Mutating a nanobody against a core-binding domain protein

The nanobody covers a mostly helical surface where a hydrophobic patch lies between two groups of arginines. This surface belongs to a core-binding (CB) domain-containing protein from Streptosporangiaceae.

Target sequence, possibly one domain of the protein: MTGYCTVAQWLRYWLSVAEQRIRPTTYKAYRDHVRLFLIPYLGLIPLRGLSRRHVVRMFSSVAQRHTRYGKPISAATLERIRATLRAA

Starting nanobody: QVQLQESGGGLVQPGGSLRLSCAASGSISSLNAVGWYRQAPGKQRELVAAITSDGFTNYADSVKGRFTISRDNAKNTVYLQMNSLKPEDTAVYYCTAYSARRDADYWGQGTQVTVSS

Numbering is sequential along each chain rather than following an antibody scheme, and all mutations are in the binder. The structures and binding outcomes here all come from prediction, and none has been measured.

1. T96I+D105W alters two CDR3 residues: T96 rests against target L44, and D105 forms a salt bridge with target R12. The mutant is predicted to bind more tightly and becomes the running best. I96 keeps its neighbour, while W105 trades the bridge for contacts with target A8, I39 and L44. Burying more hydrophobic surface probably helps, though neither mutation is tested alone.

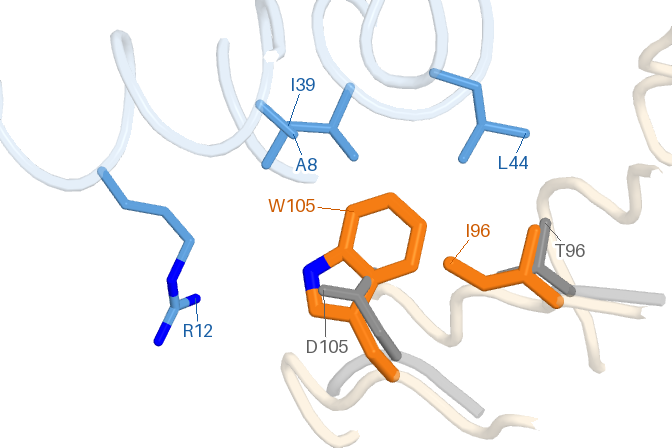
T96I+D105W beside target A8, R12, I39 and L44, with old side chains gray, new ones orange and target residues blue. Only one of the repeated predictions is pictured each time, with dashes for its possible hydrogen bonds; the description keeps to bonds found in a majority of the models.

2. I96G removes a side chain that leans on target L44. The result is a predicted loss. Glycine makes no steady target contact, and binder W105 slips away from target A8, suggesting that a side chain at 96 supports this hydrophobic cluster.

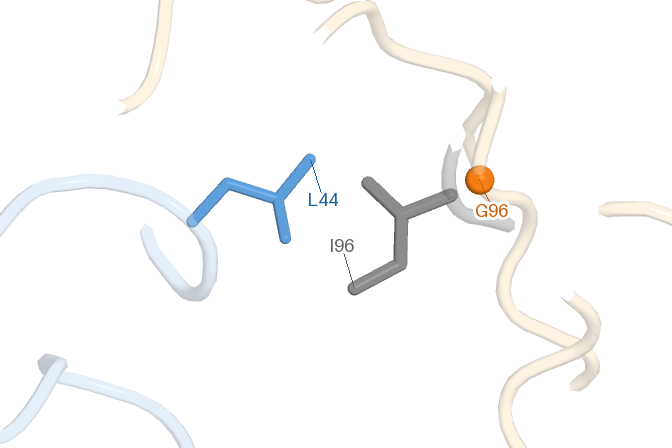
I96G beside target L44.

3. D103S replaces the CDR3 aspartate that forms salt bridges with target R12 and R35. It is predicted to impair binding. Serine only grazes the arginines and is probably too small to make up for the missing charge through packing.

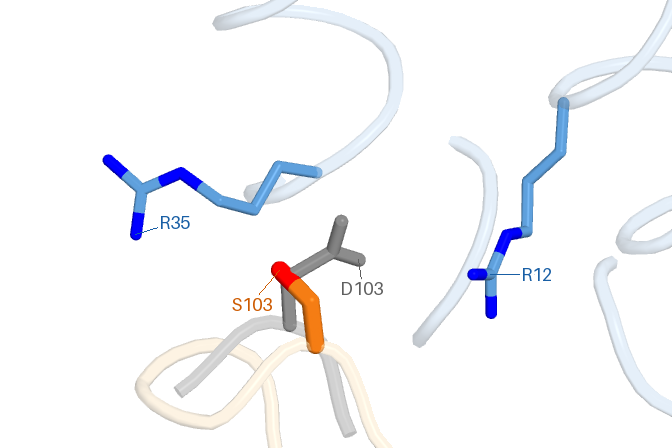
D103S with target R12 and R35.

4. N32V+Y98L changes a CDR1 residue touching target P40 and a CDR3 ring lying across target R35, I39 and P40. The pair is predicted to be deleterious. V32 keeps its contact, but L98 shifts toward target A8, G43 and L44, and several other binder residues lose contacts. The tyrosine may help seat the binder, although either mutation could be responsible.

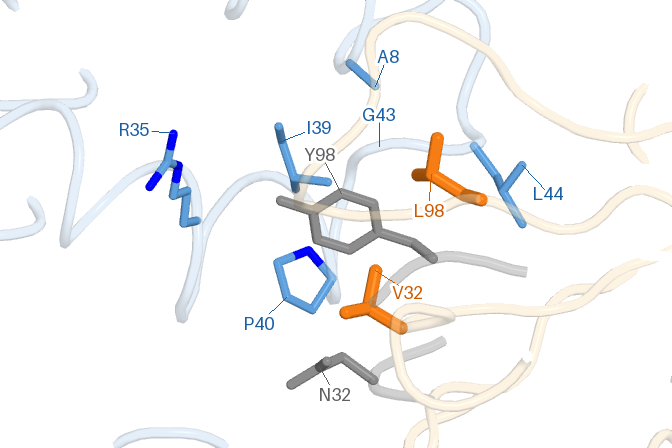
N32V+Y98L near target R35, I39, P40 and L44.

5. F56R replaces a CDR2 ring nestled among target Y41, R57, M58 and S61. This mutant is predicted to bind more weakly. The arginine hydrogen-bonds to target S61 but sits close to the positive charge of target R57. Lost packing and repulsion are both plausible costs.

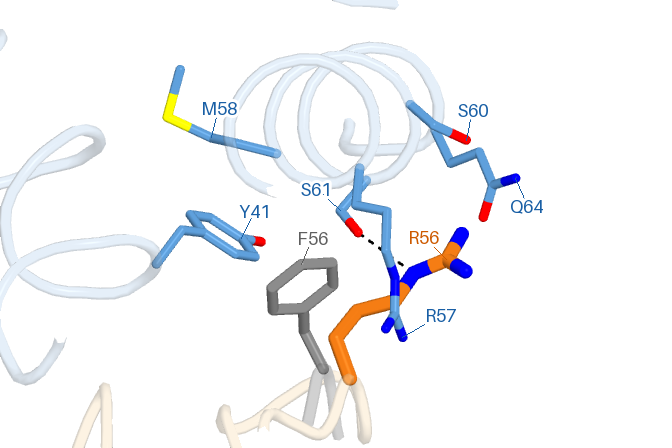
F56R among target Y41, R57, M58 and S61.

6. D103E lengthens the acidic side chain paired with target R12 and R35. The change is predicted to be neutral, so D103 stays. Glutamate bridges target R31 and R35, apparently exchanging one arginine partner for an equally useful one.

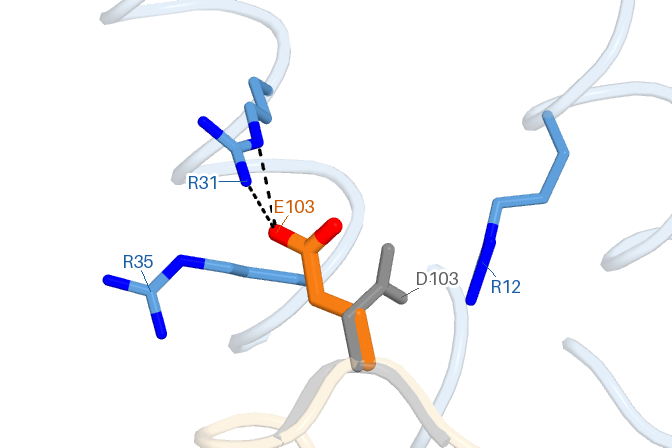
D103E with target R12, R31 and R35.

7. T52H+Y98W enlarges CDR2's T52, which touches target P40 and Y41, and the ring covering target R35, I39 and P40. A large predicted loss follows. Both positions keep their neighbours, and W98 adds contact with target R12 and a hydrogen bond to the target backbone at R35. However, binder D103 loses its salt bridge to that R35. The contacts explain neither the size of the loss nor which mutation causes it.

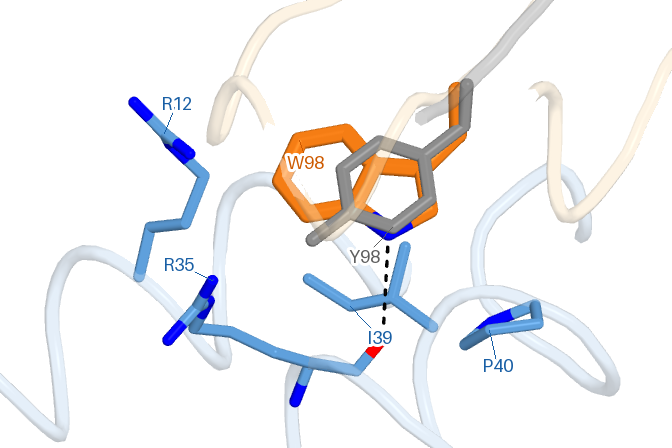
Y98W against target R12, R35, I39 and P40.

8. T52R+W105F changes the threonine beside target P40 and Y41 and the tryptophan on target A8, I39 and L44. Predicted binding is about the same, and neither mutation is kept. Those contacts persist, with R52 now near the like charge of target R65 and F105 also touching target R12. A smaller aromatic ring seems adequate at 105.

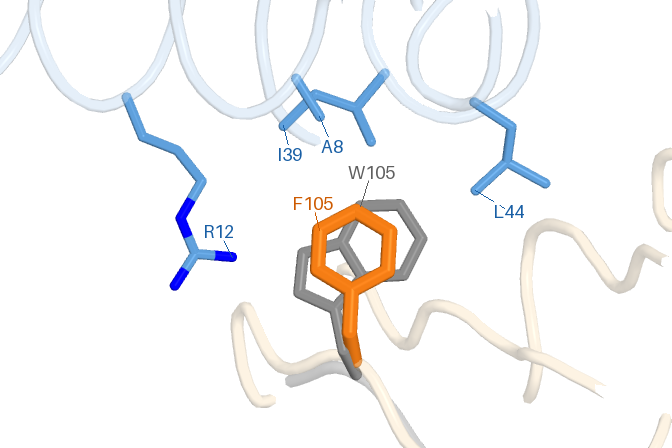
W105F beside target A8, R12, I39 and L44.

9. I96T+A100S restores threonine beside target L44 and adds a hydroxyl to the CDR3 alanine touching target R35. The combination is predicted to be neutral and is not carried forward. T96 only brushes its neighbour, while S100 touches target R35 and L36 and hydrogen-bonds to the backbone of the former. The effects may cancel, or both may be small.

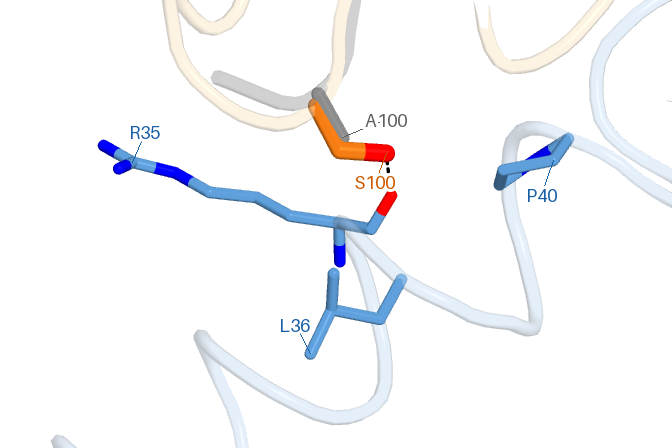
A100S near target R35, L36 and P40.

10. G35L+A100Y adds bulk at CDR1's G35, which scarcely reaches target L44, and at A100, which sits against target R35. The mutant is predicted to bind far more weakly. The complex cannot be modelled with confidence, so its contacts are unknown. Crowding at either position is one possible cause.

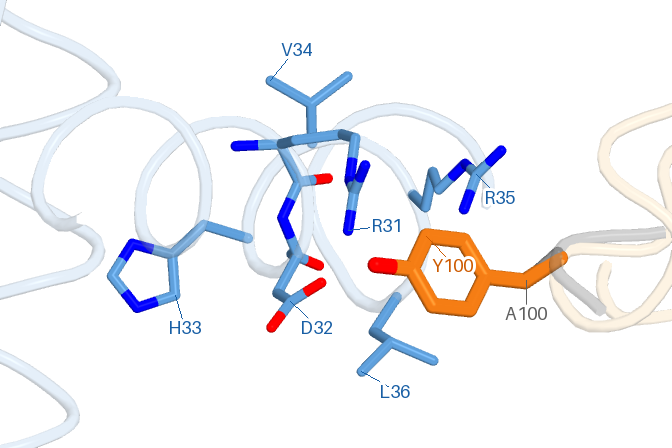
A100Y laid onto the earlier design's pose, beside target residues R31 through L36.

11. D103W puts a large aromatic side chain in place of the aspartate bridging target R12 and R35. There is no clear predicted gain or loss, and D103 remains. The tryptophan lies against target R12, L15, R35 and I39, and its backbone hydrogen-bonds to that R12. Broad packing and new hydrogen bonds appear to compensate for the salt bridges.

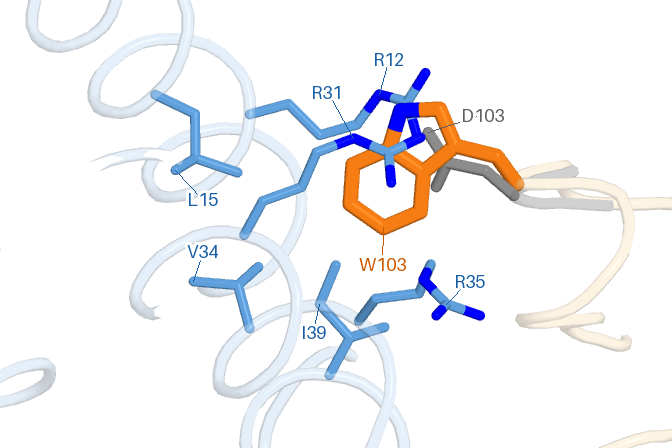
D103W among target R12, L15, R35 and I39.

12. A33Y+F56Q changes the CDR1 alanine on target P40 and the ring contacting target Y41, R57, M58 and S61. Together they are predicted to impair binding. Y33 spreads along target P40 through L44, and Q56 hydrogen-bonds to target S61 and the R57 backbone. Binder D54 and N58 both lose hydrogen bonds to target Y41. The new contacts may not repay that disruption, which could stem from either mutation.

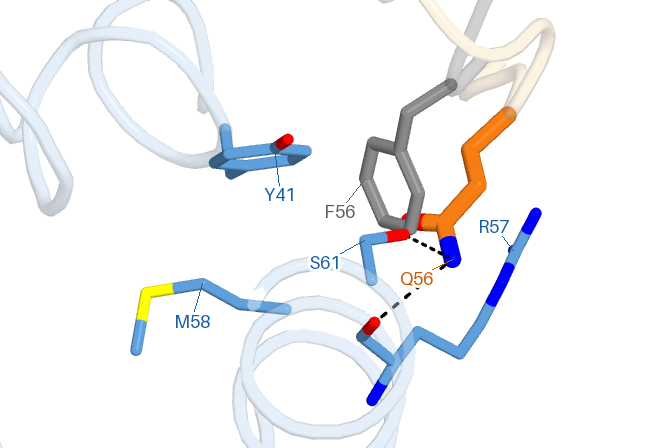
F56Q with target Y41, R57, M58 and S61.

13. A100E introduces a negative charge where alanine touches target R35. The mutation is predicted to be deleterious. Glutamate lies against target R35 and L36 without forming a salt bridge. Partly burying an unpaired charge is a likely cost, even with an arginine nearby.

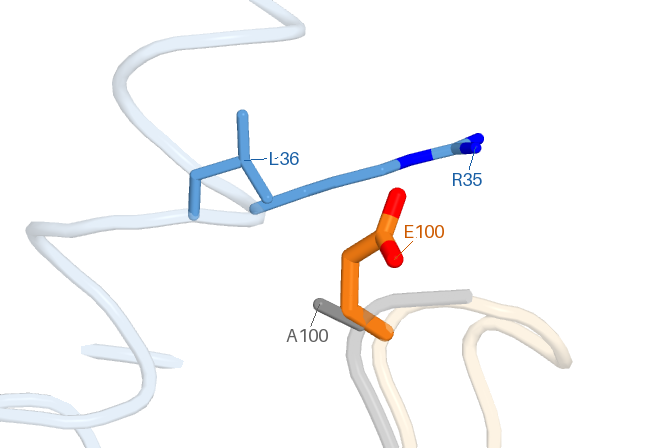
A100E beside target R35 and L36.

14. A33V adds two methyl groups to a side chain resting on target P40. It is predicted to improve binding and joins the running best. Valine touches the same proline, while binder Y98 ceases to. A snugger fit is plausible, but the contacts alone do not explain the gain.

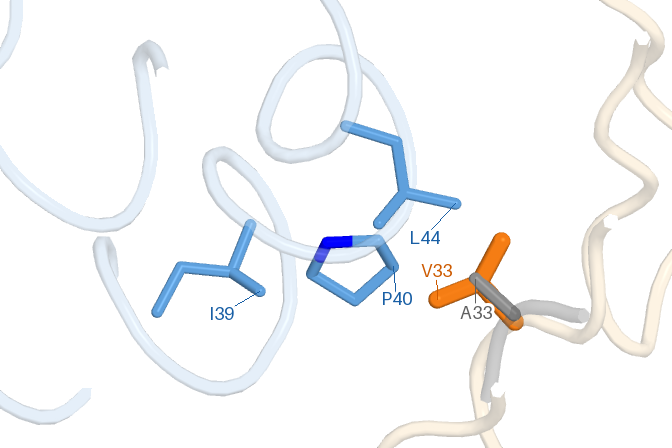
A33V near target I39, P40 and L44.

15. N32A+Y98D trims the asparagine beside target P40 and replaces the ring on target R35 and I39 with an acid. The predicted loss is large. A32 keeps its contact, and D98 touches target I39 and forms a salt bridge with target R12. Elsewhere, packing against target L36, Y41 and M58 thins out. The bridge probably cannot replace the ring's support, though N32A may contribute.

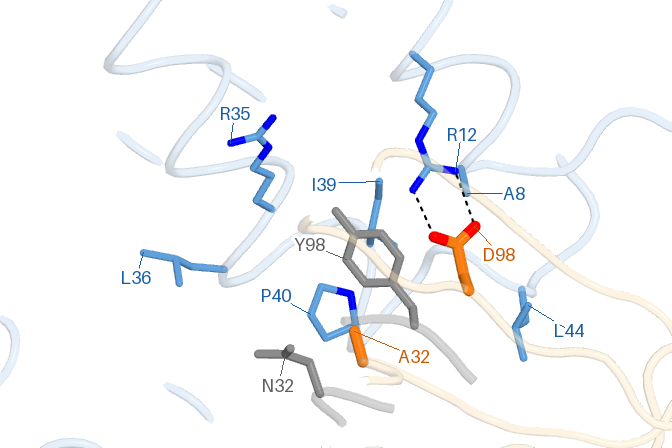
N32A+Y98D with target R12, R35, I39 and P40.

16. F56L+N58D changes the ring among target Y41, R57, M58 and S61, and the CDR2 asparagine that hydrogen-bonds to target R57 and the Y41 backbone. This pair is predicted to bind more weakly. D58 gains a salt bridge to target R57 and a hydrogen bond to target H54 but loses the backbone bond, while L56 no longer reaches target M58 or S61. The added charge pairing seems insufficient to offset these losses.

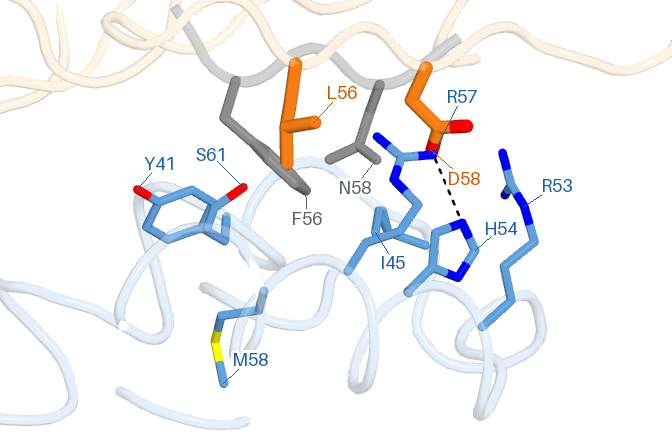
F56L+N58D among target Y41, H54, R57, M58 and S61.

The best design overall is A33V+T96I+D105W. It is predicted to bind far more tightly than the starting nanobody, with moderate confidence in the modelled interface.

Final nanobody: QVQLQESGGGLVQPGGSLRLSCAASGSISSLNVVGWYRQAPGKQRELVAAITSDGFTNYADSVKGRFTISRDNAKNTVYLQMNSLKPEDTAVYYCIAYSARRDAWYWGQGTQVTVSS

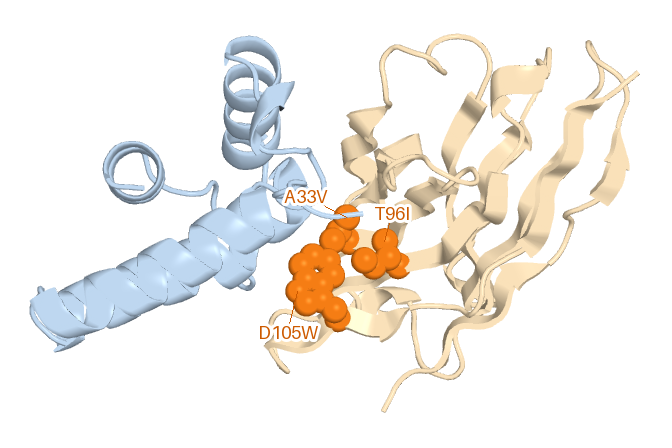
The final complex, with the target pale blue, the binder pale orange and the side chains of A33V+T96I+D105W as orange spheres.

Against this target, the predictions favor hydrophobic cover for its I39, P40 and L44. On the binder, that means valine at 33, an aromatic ring at 105, and a branched side chain rather than glycine at 96, alongside framework Y37 and L47. They also favor keeping binder F56 and Y98: every mutant lacking either fares worse, although only F56 is ever changed alone. Binder D54 and N58 supply hydrogen bonds to target Y41.

Binder position 103 accepts either an acid that pairs with the target's arginines or a tryptophan that lies against them, but serine falls short. Position 100 appears best kept small and uncharged. The predictions argue against arginine at binder 56, against adding bulk at binder 35 and 100 together, and against giving up a well-seated aromatic ring for new polar contacts.